# Fitting a minibinder to an archaeal ArsR-type protein

A phenylalanine near the end of a long helix stands out on this target, an archaeal HTH arsR-type domain-containing protein. The starting binder, 91 residues long, surrounds that ring with side chains.

Target sequence: MANTKTQLIVRKGGGAEEQELVELAKLCRMMKLMSERDTDATLAQVLKTMLEHSRSQPVGGSELSKMSGLNRITVIHHMKRLESAGFVRRQETKYVLRVQSAEEMLLEFRKEMEREFEQMDELAREIDRFFDEESRPGARVEIRRVREKKF

Starting binder: MSERELEELLDELVRELERLIRELRSEREISMRVRPFMGSSLFGIAMYRMVKSSSSSASPEKRKRALRAIIRYLRREIGILREQLREIRRQ

A model of the two together, with the target as the first chain:
Amino acid sequence: MANTKTQLIVRKGGGAEEQELVELAKLCRMMKLMSERDTDATLAQVLKTMLEHSRSQPVGGSELSKMSGLNRITVIHHMKRLESAGFVRRQETKYVLRVQSAEEMLLEFRKEMEREFEQMDELAREIDRFFDEESRPGARVEIRRVREKKF
Amino acid sequence: MSERELEELLDELVRELERLIRELRSEREISMRVRPFMGSSLFGIAMYRMVKSSSSSASPEKRKRALRAIIRYLRREIGILREQLREIRRQ
């Protein structure tokens, strides 16, 4: 089984840019943008390049290849993955970011997880009703829910 | 529907959902469109098993209400996982 994390650790003394890539790659793995098949951090490199240089402007694959130092086939491959994940939009032959920061990426992921938890919460309330009939009246309405989507 | 009929349906839904989870795990290619830990599906199955195994002879109507809520939940999960699997396999 290949292990991808050792190369970034070896370059730890190289400064803030290498640390930023390490942290971005960790975020990408947490969000499942990168998997065990990603034996390196090239997806994170492509994303970092876009965040640094092309946040609001469309960029072509060849231009992104030059800026990132990665070959064009690799760049296009990762851009398609980012497009499928909803972080990039295609404009004809160019790509544009839909998020402006790692924080915005995390926010979009969090919104999706929150919708899933809302469905789970609703089911949990029905199951609790099944088990806890005699103590139900008024006891727990205010403490069982996240405060945001309550209506 | 009787409680027995609801449970027979739920057993079928659980088997289908477990099958879908296994198929998605074997695909190895994961994207944002595939749920990262199947936690919501496993939660639904656990809730069914809890209700099914309870010795609670609470009123049949309350038990049926819980079973119907689980059925609705599991059908939604199955639909989501089927779509995710279809998307992965279309290329």

All structures and binding outcomes here are computational estimates, and none has been measured. Every mutation is made in the binder, and each trial is compared with the template, the best design up to that point.

## Trial 1

Problem: Does binding get worse or better with alanine 58 to glutamine and alanine 69 to threonine? The alanines touch target Phe130 and Glu126, respectively.

Solution: Worse, most likely, so the template stays. The variant cannot be placed confidently on the target. Larger side chains may crowd these spots, but their effects cannot be separated.

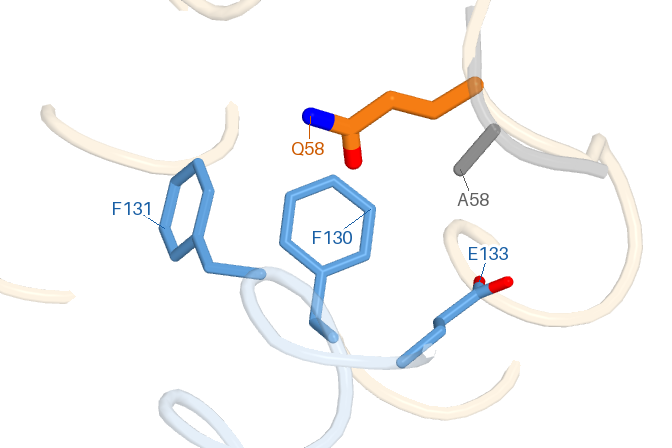
Alanine 58 to glutamine, laid onto the earlier pose near target Phe130, with the old side chain gray, the new one orange and target residues blue. Dashes in these pictures mark polar contacts in a single prediction; the discussion ignores those that don't recur across predictions.

## Trial 2

Problem: How would you characterise the outcome of proline 36 to phenylalanine with arginine 90 to glycine? Pro36 rests on target Phe109, while Arg90 has no lasting contact.

Solution: Improved binding is predicted, and both mutations enter the template. The binder shifts, setting Phe36 against target Met113, Glu116 and Phe117. Gly90 makes no steady contact, so the ring filling a largely hydrophobic patch is the likelier cause.

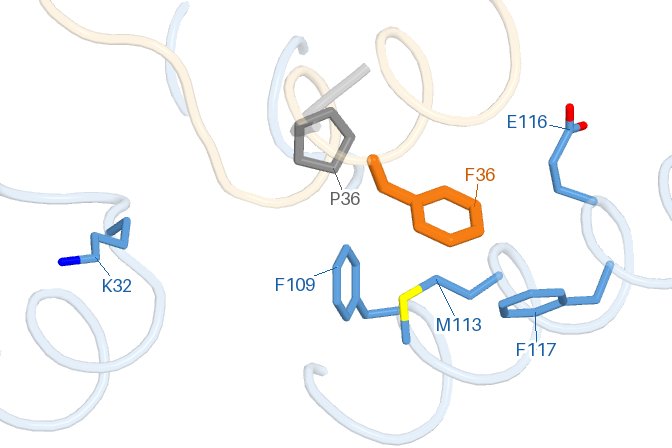
Proline 36 to phenylalanine, with target Phe109, Met113, Glu116 and Phe117.

## Trial 3

Problem: Are phenylalanine 37 to histidine and isoleucine 70 to methionine likely to harm binding? Phe37 lies against target Glu112 and Glu116, and Ile70 against target Ile127.

Solution: Yes, likely very harmful, and neither is kept. No reliable pose emerges. Flexible methionine may fit less snugly than branched isoleucine, though this pair cannot assign blame.

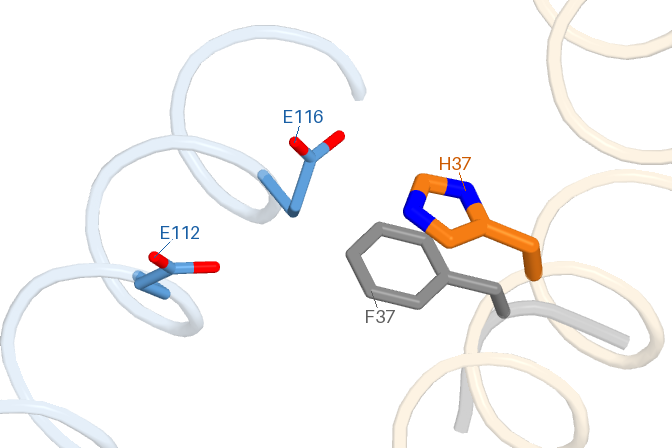
Phenylalanine 37 to histidine, with target Glu112 and Glu116.

## Trial 4

Problem: Is binding better or worse with glutamate 29 to arginine and tyrosine 73 to leucine? Glu29 forms a salt bridge with target Arg81 and sits near target Asp38. Tyr73 covers target Gln119, Met120 and Leu123.

Solution: Far worse, most likely, so both are dropped. The complex has no dependable arrangement. Repulsion from target Arg81, loss of the broad ring, or both could be responsible.

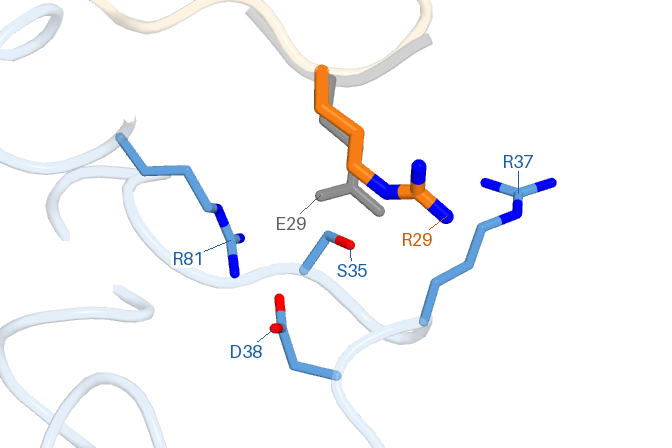
Glutamate 29 to arginine, laid onto the earlier pose, with target Asp38 and Arg81.

## Trial 5

Problem: What outcome would you expect from glutamate 87 to isoleucine? Binder Glu87 lies against target Glu83.

Solution: Improved binding is expected, and Ile87 joins the template. It touches target Glu83 and Ser84, while binder Gln84 gains a hydrogen bond to that serine. Replacing an acid beside another acid plausibly eases repulsion and allows closer packing.

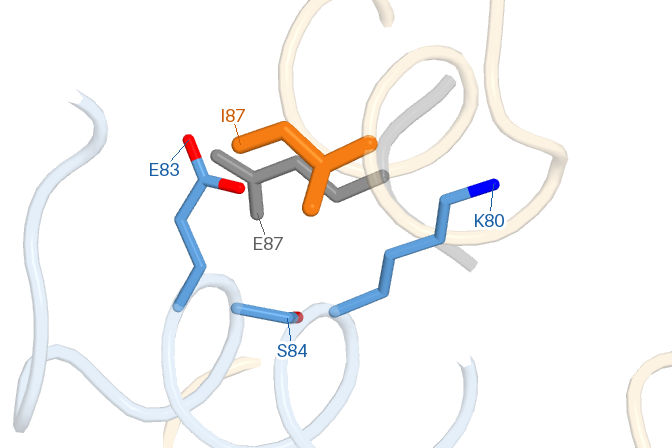
Glutamate 87 to isoleucine, with target Lys80, Glu83 and Ser84.

## Trial 6

Problem: Are arginine 33 to isoleucine and methionine 50 to leucine likely to be harmful? Arg33 forms a salt bridge with target Glu112, hydrogen-bonds to the backbone of target Ser84 and touches target Ala85, Gly86 and Phe109. Met50 meets target Phe131.

Solution: Yes, likely harmful, and the template stands. Leu50 still meets target Phe131. Ile33 retains much of the packing but neither polar interaction, making it the stronger suspect.

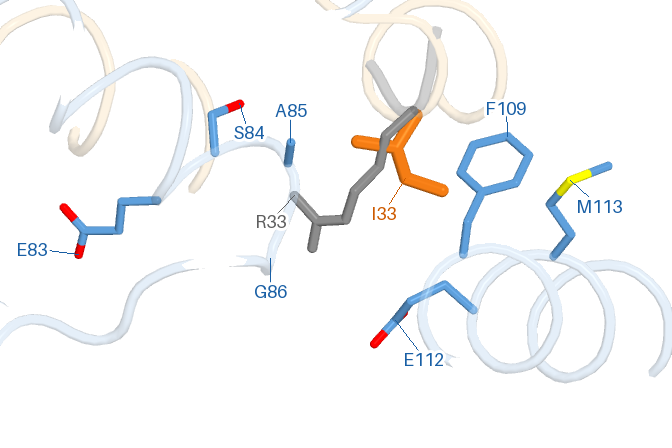
Arginine 33 to isoleucine, with target Ser84, Ala85, Phe109 and Glu112.

## Trial 7

Problem: Which way does binding move with methionine 32 to glutamate and isoleucine 70 to phenylalanine? Binder Met32 touches target Met31, Lys32 and Phe109, and Ile70 touches target Ile127.

Solution: It most likely gets worse, so neither is adopted. Glu32 keeps only target Lys32. Phe70 reaches target Leu123 as well as Ile127, but binder Ser40 loses target Met120. Lost packing at 32 or excess bulk at 70 may explain it.

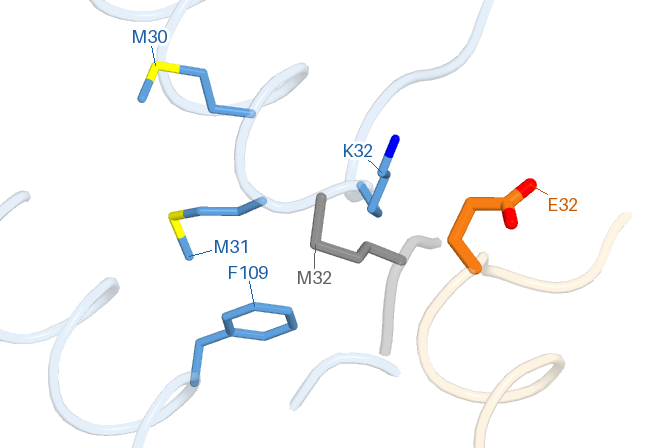
Methionine 32 to glutamate, with target Met31, Lys32 and Phe109.

## Trial 8

Problem: How would you characterise glutamate 29 to asparagine with phenylalanine 37 to histidine? Glu29 pairs with target Arg81, hydrogen-bonds to target His77 and lies near target Asp38. Phe37 touches target Glu112, Met113 and Glu116.

Solution: Essentially unchanged binding is predicted, and the template stays. Asn29 trades the salt bridge for hydrogen bonds to target Ser35 and Asp38, and His37 hydrogen-bonds to target Glu112. Gains and losses may balance. Histidine's apparent tolerance here casts suspicion on Met70 in trial 3.

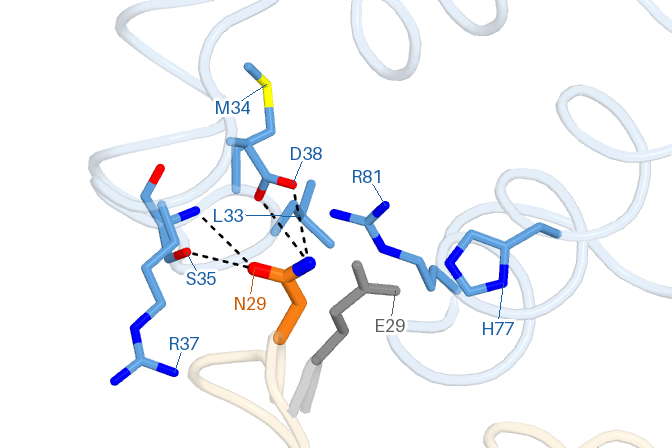
Glutamate 29 to asparagine, with target Ser35, Asp38, His77 and Arg81.

## Trial 9

Problem: Is methionine 32 to aspartate likely to harm binding? The methionine lies against target Met31, Lys32 and Phe109.

Solution: No, likely highly beneficial, and this becomes the template. Asp32 touches target Lys32, and its backbone hydrogen-bonds to that of target Met34. Binder Arg33 gains a backbone-to-backbone bond with target Lys32. A short acid beside the lysine may let the two main chains settle together.

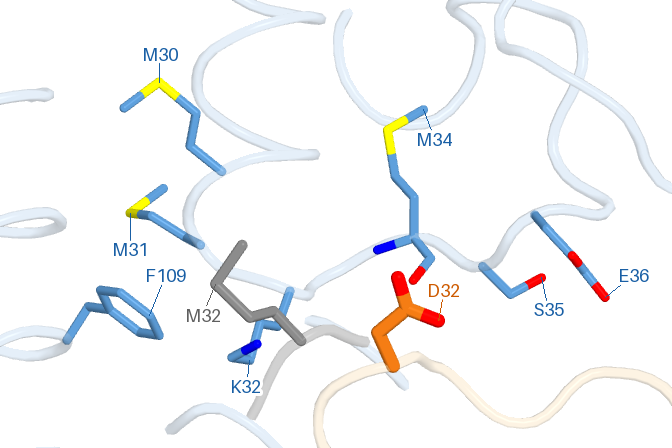
Methionine 32 to aspartate, with target Lys32, Met34 and Phe109.

## Trial 10

Problem: Does binding get worse or better with aspartate 32 to alanine and phenylalanine 37 to histidine? Asp32 engages target Lys32 and the Met34 backbone, while Phe37 touches target Glu112 and Glu116.

Solution: Far worse, most likely, and both are discarded. His37 again hydrogen-bonds to target Glu112. Ala32 switches to target Phe109 and the Met31 backbone, and binder Arg33 loses target Lys32. Given trial 8, removing the aspartate is the probable cause.

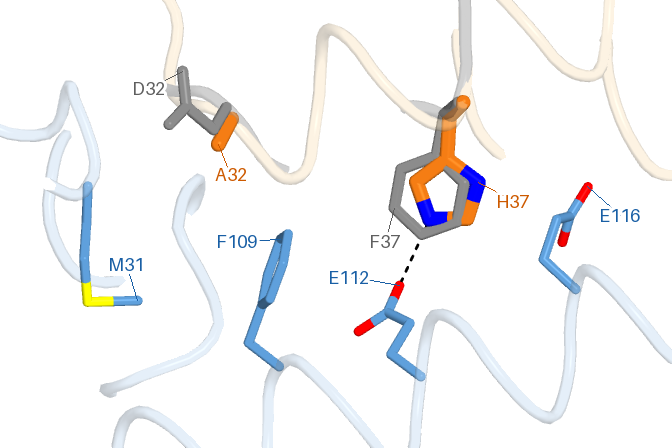
Aspartate 32 to alanine and phenylalanine 37 to histidine, with the old binder laid onto the new pose beside target Met31, Phe109, Glu112 and Glu116.

## Trial 11

Problem: What outcome do you expect from aspartate 32 to asparagine? The aspartate touches target Lys32 and shares a backbone bond with target Met34.

Solution: Severely impaired binding is predicted, so Asp32 stays. Asn32 still touches the lysine, but its backbone bond moves to target Met31, and binder Arg33 loses its bond to target Lys32. The two side chains are nearly the same shape, which suggests that charge matters.

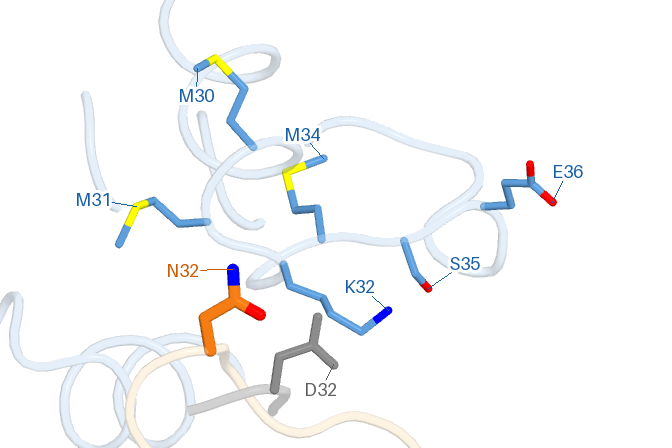
Aspartate 32 to asparagine, with target Met31, Lys32 and Met34.

## Trial 12

Problem: Is phenylalanine 36 to leucine likely to be harmful? The ring sits against target Met113, Glu116 and Phe117.

Solution: Yes, likely very harmful, and Phe36 remains. Leu36 leaves that patch and only grazes target Lys32, while binder Asp32 loses its bond to target Met34. Hydrophobicity alone seems insufficient without the ring's reach and flat face.

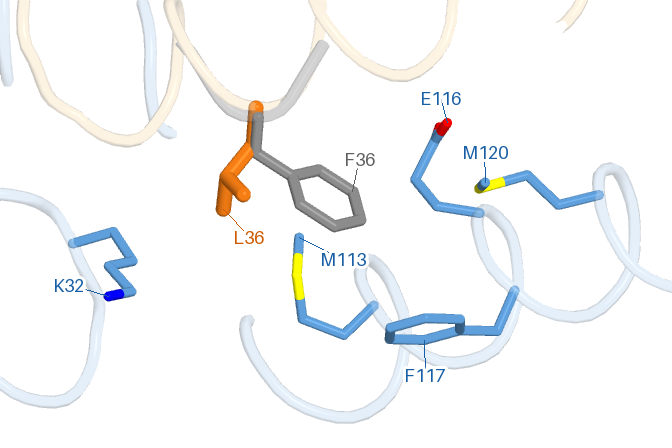
Phenylalanine 36 to leucine, with target Lys32, Met113, Glu116 and Phe117.

## Trial 13

Problem: Is binding better or worse with arginine 65 to aspartate and alanine 66 to tyrosine? Arg65 forms a salt bridge with target Glu126 and lies against target Arg129. Ala66 touches target Phe130.

Solution: Far worse, most likely, so the template is unchanged. Asp65 holds no steady contact, while Tyr66 spreads over target Glu126, Arg129 and Phe130, hydrogen-bonding to the last one's backbone. The lost salt bridge may outweigh these gains, or the tyrosine may crowd the site.

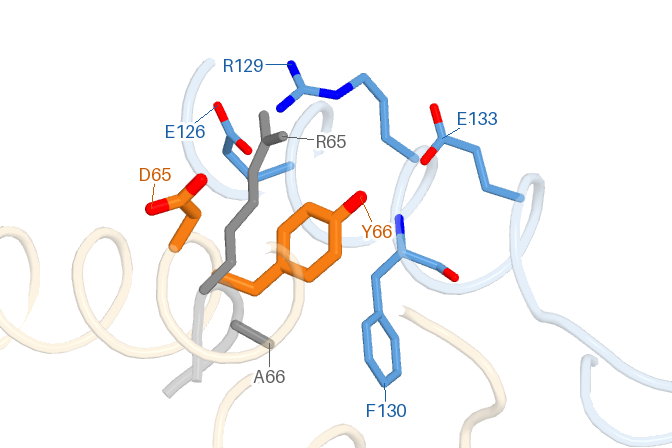
Arginine 65 to aspartate and alanine 66 to tyrosine, with target Glu126, Arg129 and Phe130.

## Trial 14

Problem: How would you characterise phenylalanine 37 to histidine with methionine 47 to alanine? Phe37 touches target Glu112 and Glu116, and Met47 touches target Leu123 and Ile127.

Solution: Improved binding is predicted, and both enter the template. His37 hydrogen-bonds to target Glu112, Ala47 keeps both hydrophobic partners, and binder Phe36 now also reaches target Met120. The smaller alanine may let the helices nest more closely, though neither mutation is tested alone.

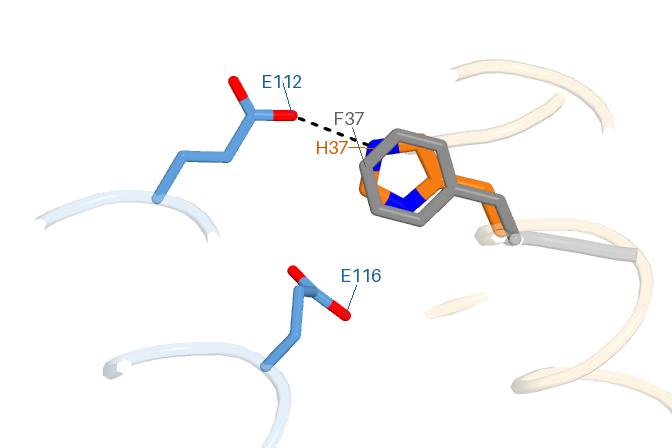
Phenylalanine 37 to histidine, with target Glu112 and Glu116.

## Trial 15

Problem: Are alanine 69 to tryptophan and isoleucine 80 to lysine likely to harm binding? Ala69 touches target Glu126, and Ile80 only brushes target Glu116.

Solution: No, likely neutral, and neither is carried forward. Trp69 covers target Glu122 and Glu126. Lys80 forms a salt bridge with target Glu116, but binder Arg76 loses its own, so the exchange may gain nothing.

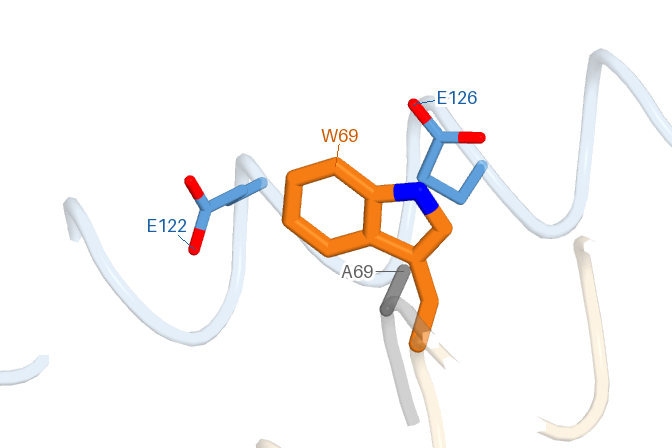
Alanine 69 to tryptophan, with target Glu122 and Glu126.

## Trial 16

Problem: Which way does binding move with aspartate 32 to glutamate? The aspartate contacts target Lys32 and bonds through its backbone to target Met34.

Solution: It most likely gets far worse, so Asp32 is retained. Glu32 touches target Lys32 and Ser35, but the backbone bond is gone. With the charge preserved, the extra carbon appears to spoil the fit.

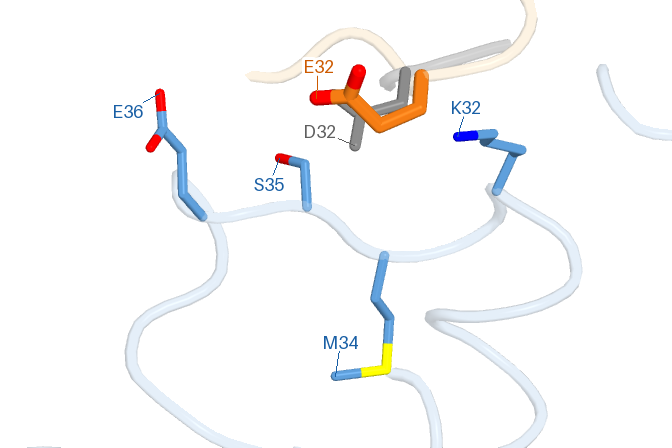
Aspartate 32 to glutamate, with target Lys32, Met34 and Ser35.

## Trial 17

Problem: What outcome would you expect from serine 55 to histidine? This loop serine has no lasting contact with the target.

Solution: Roughly unchanged binding is predicted, and the template stays. His55 makes no steady contact either, presumably because it lies outside the interface.

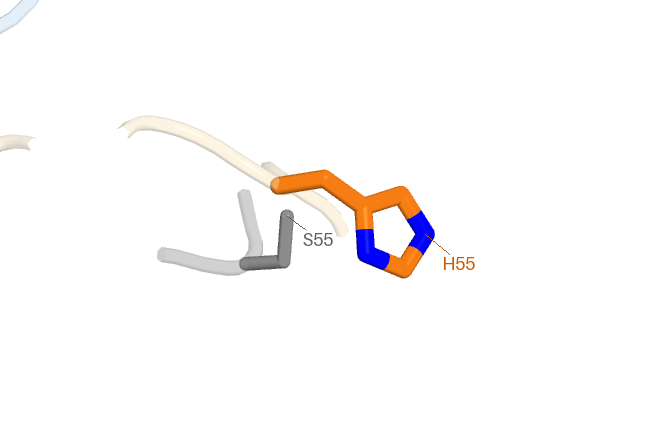
Serine 55 to histidine, with no target residue close enough to be drawn.

## What the predictions favor

The best design comes from trial 14 and carries Asp32, Phe36, His37, Ala47, Ile87 and Gly90. Its modelled interface is confident, and it is predicted to bind far better than the starting binder.

Final binder: MSERELEELLDELVRELERLIRELRSEREISDRVRFHMGSSLFGIAAYRMVKSSSSSASPEKRKRALRAIIRYLRREIGILREQLRIIRGQ

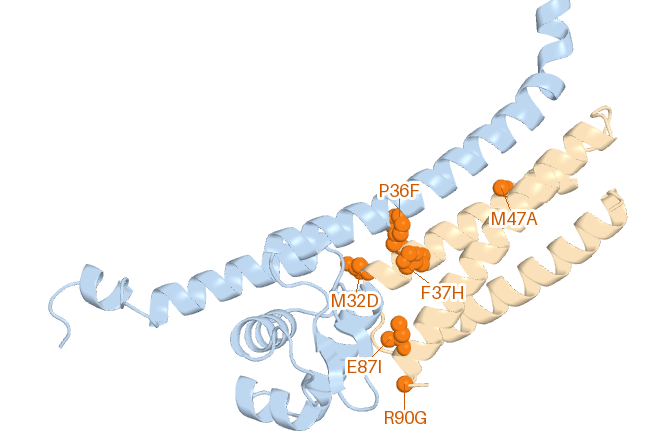
The final complex, with the target pale blue, the binder pale orange and side chains that differ from the start as orange spheres.

The predictions most clearly favor aspartate at binder position 32, short and negative beside the target's Lys32–Met34 loop, and an aromatic ring at 36 against target Met113 and Phe117. They also prefer isoleucine to glutamate at 87, beside target Glu83.

Paired mutations give less certain support to Arg33 and His37 facing target Glu112, Arg65 facing target Glu126, and Ala47, Ile70 and Tyr73 along the hydrophobic strip of target Met120, Leu123 and Ile127. Small alanines at binder positions 58 and 66 appear to suit target Phe130.

The predictions argue against making the side chain at 32 longer or neutral, or replacing the ring at 36 with leucine. More tentatively, they discourage reversing the charges at 29 and 65 or adding bulk around target Phe130, where extra contacts need not mean a better fit.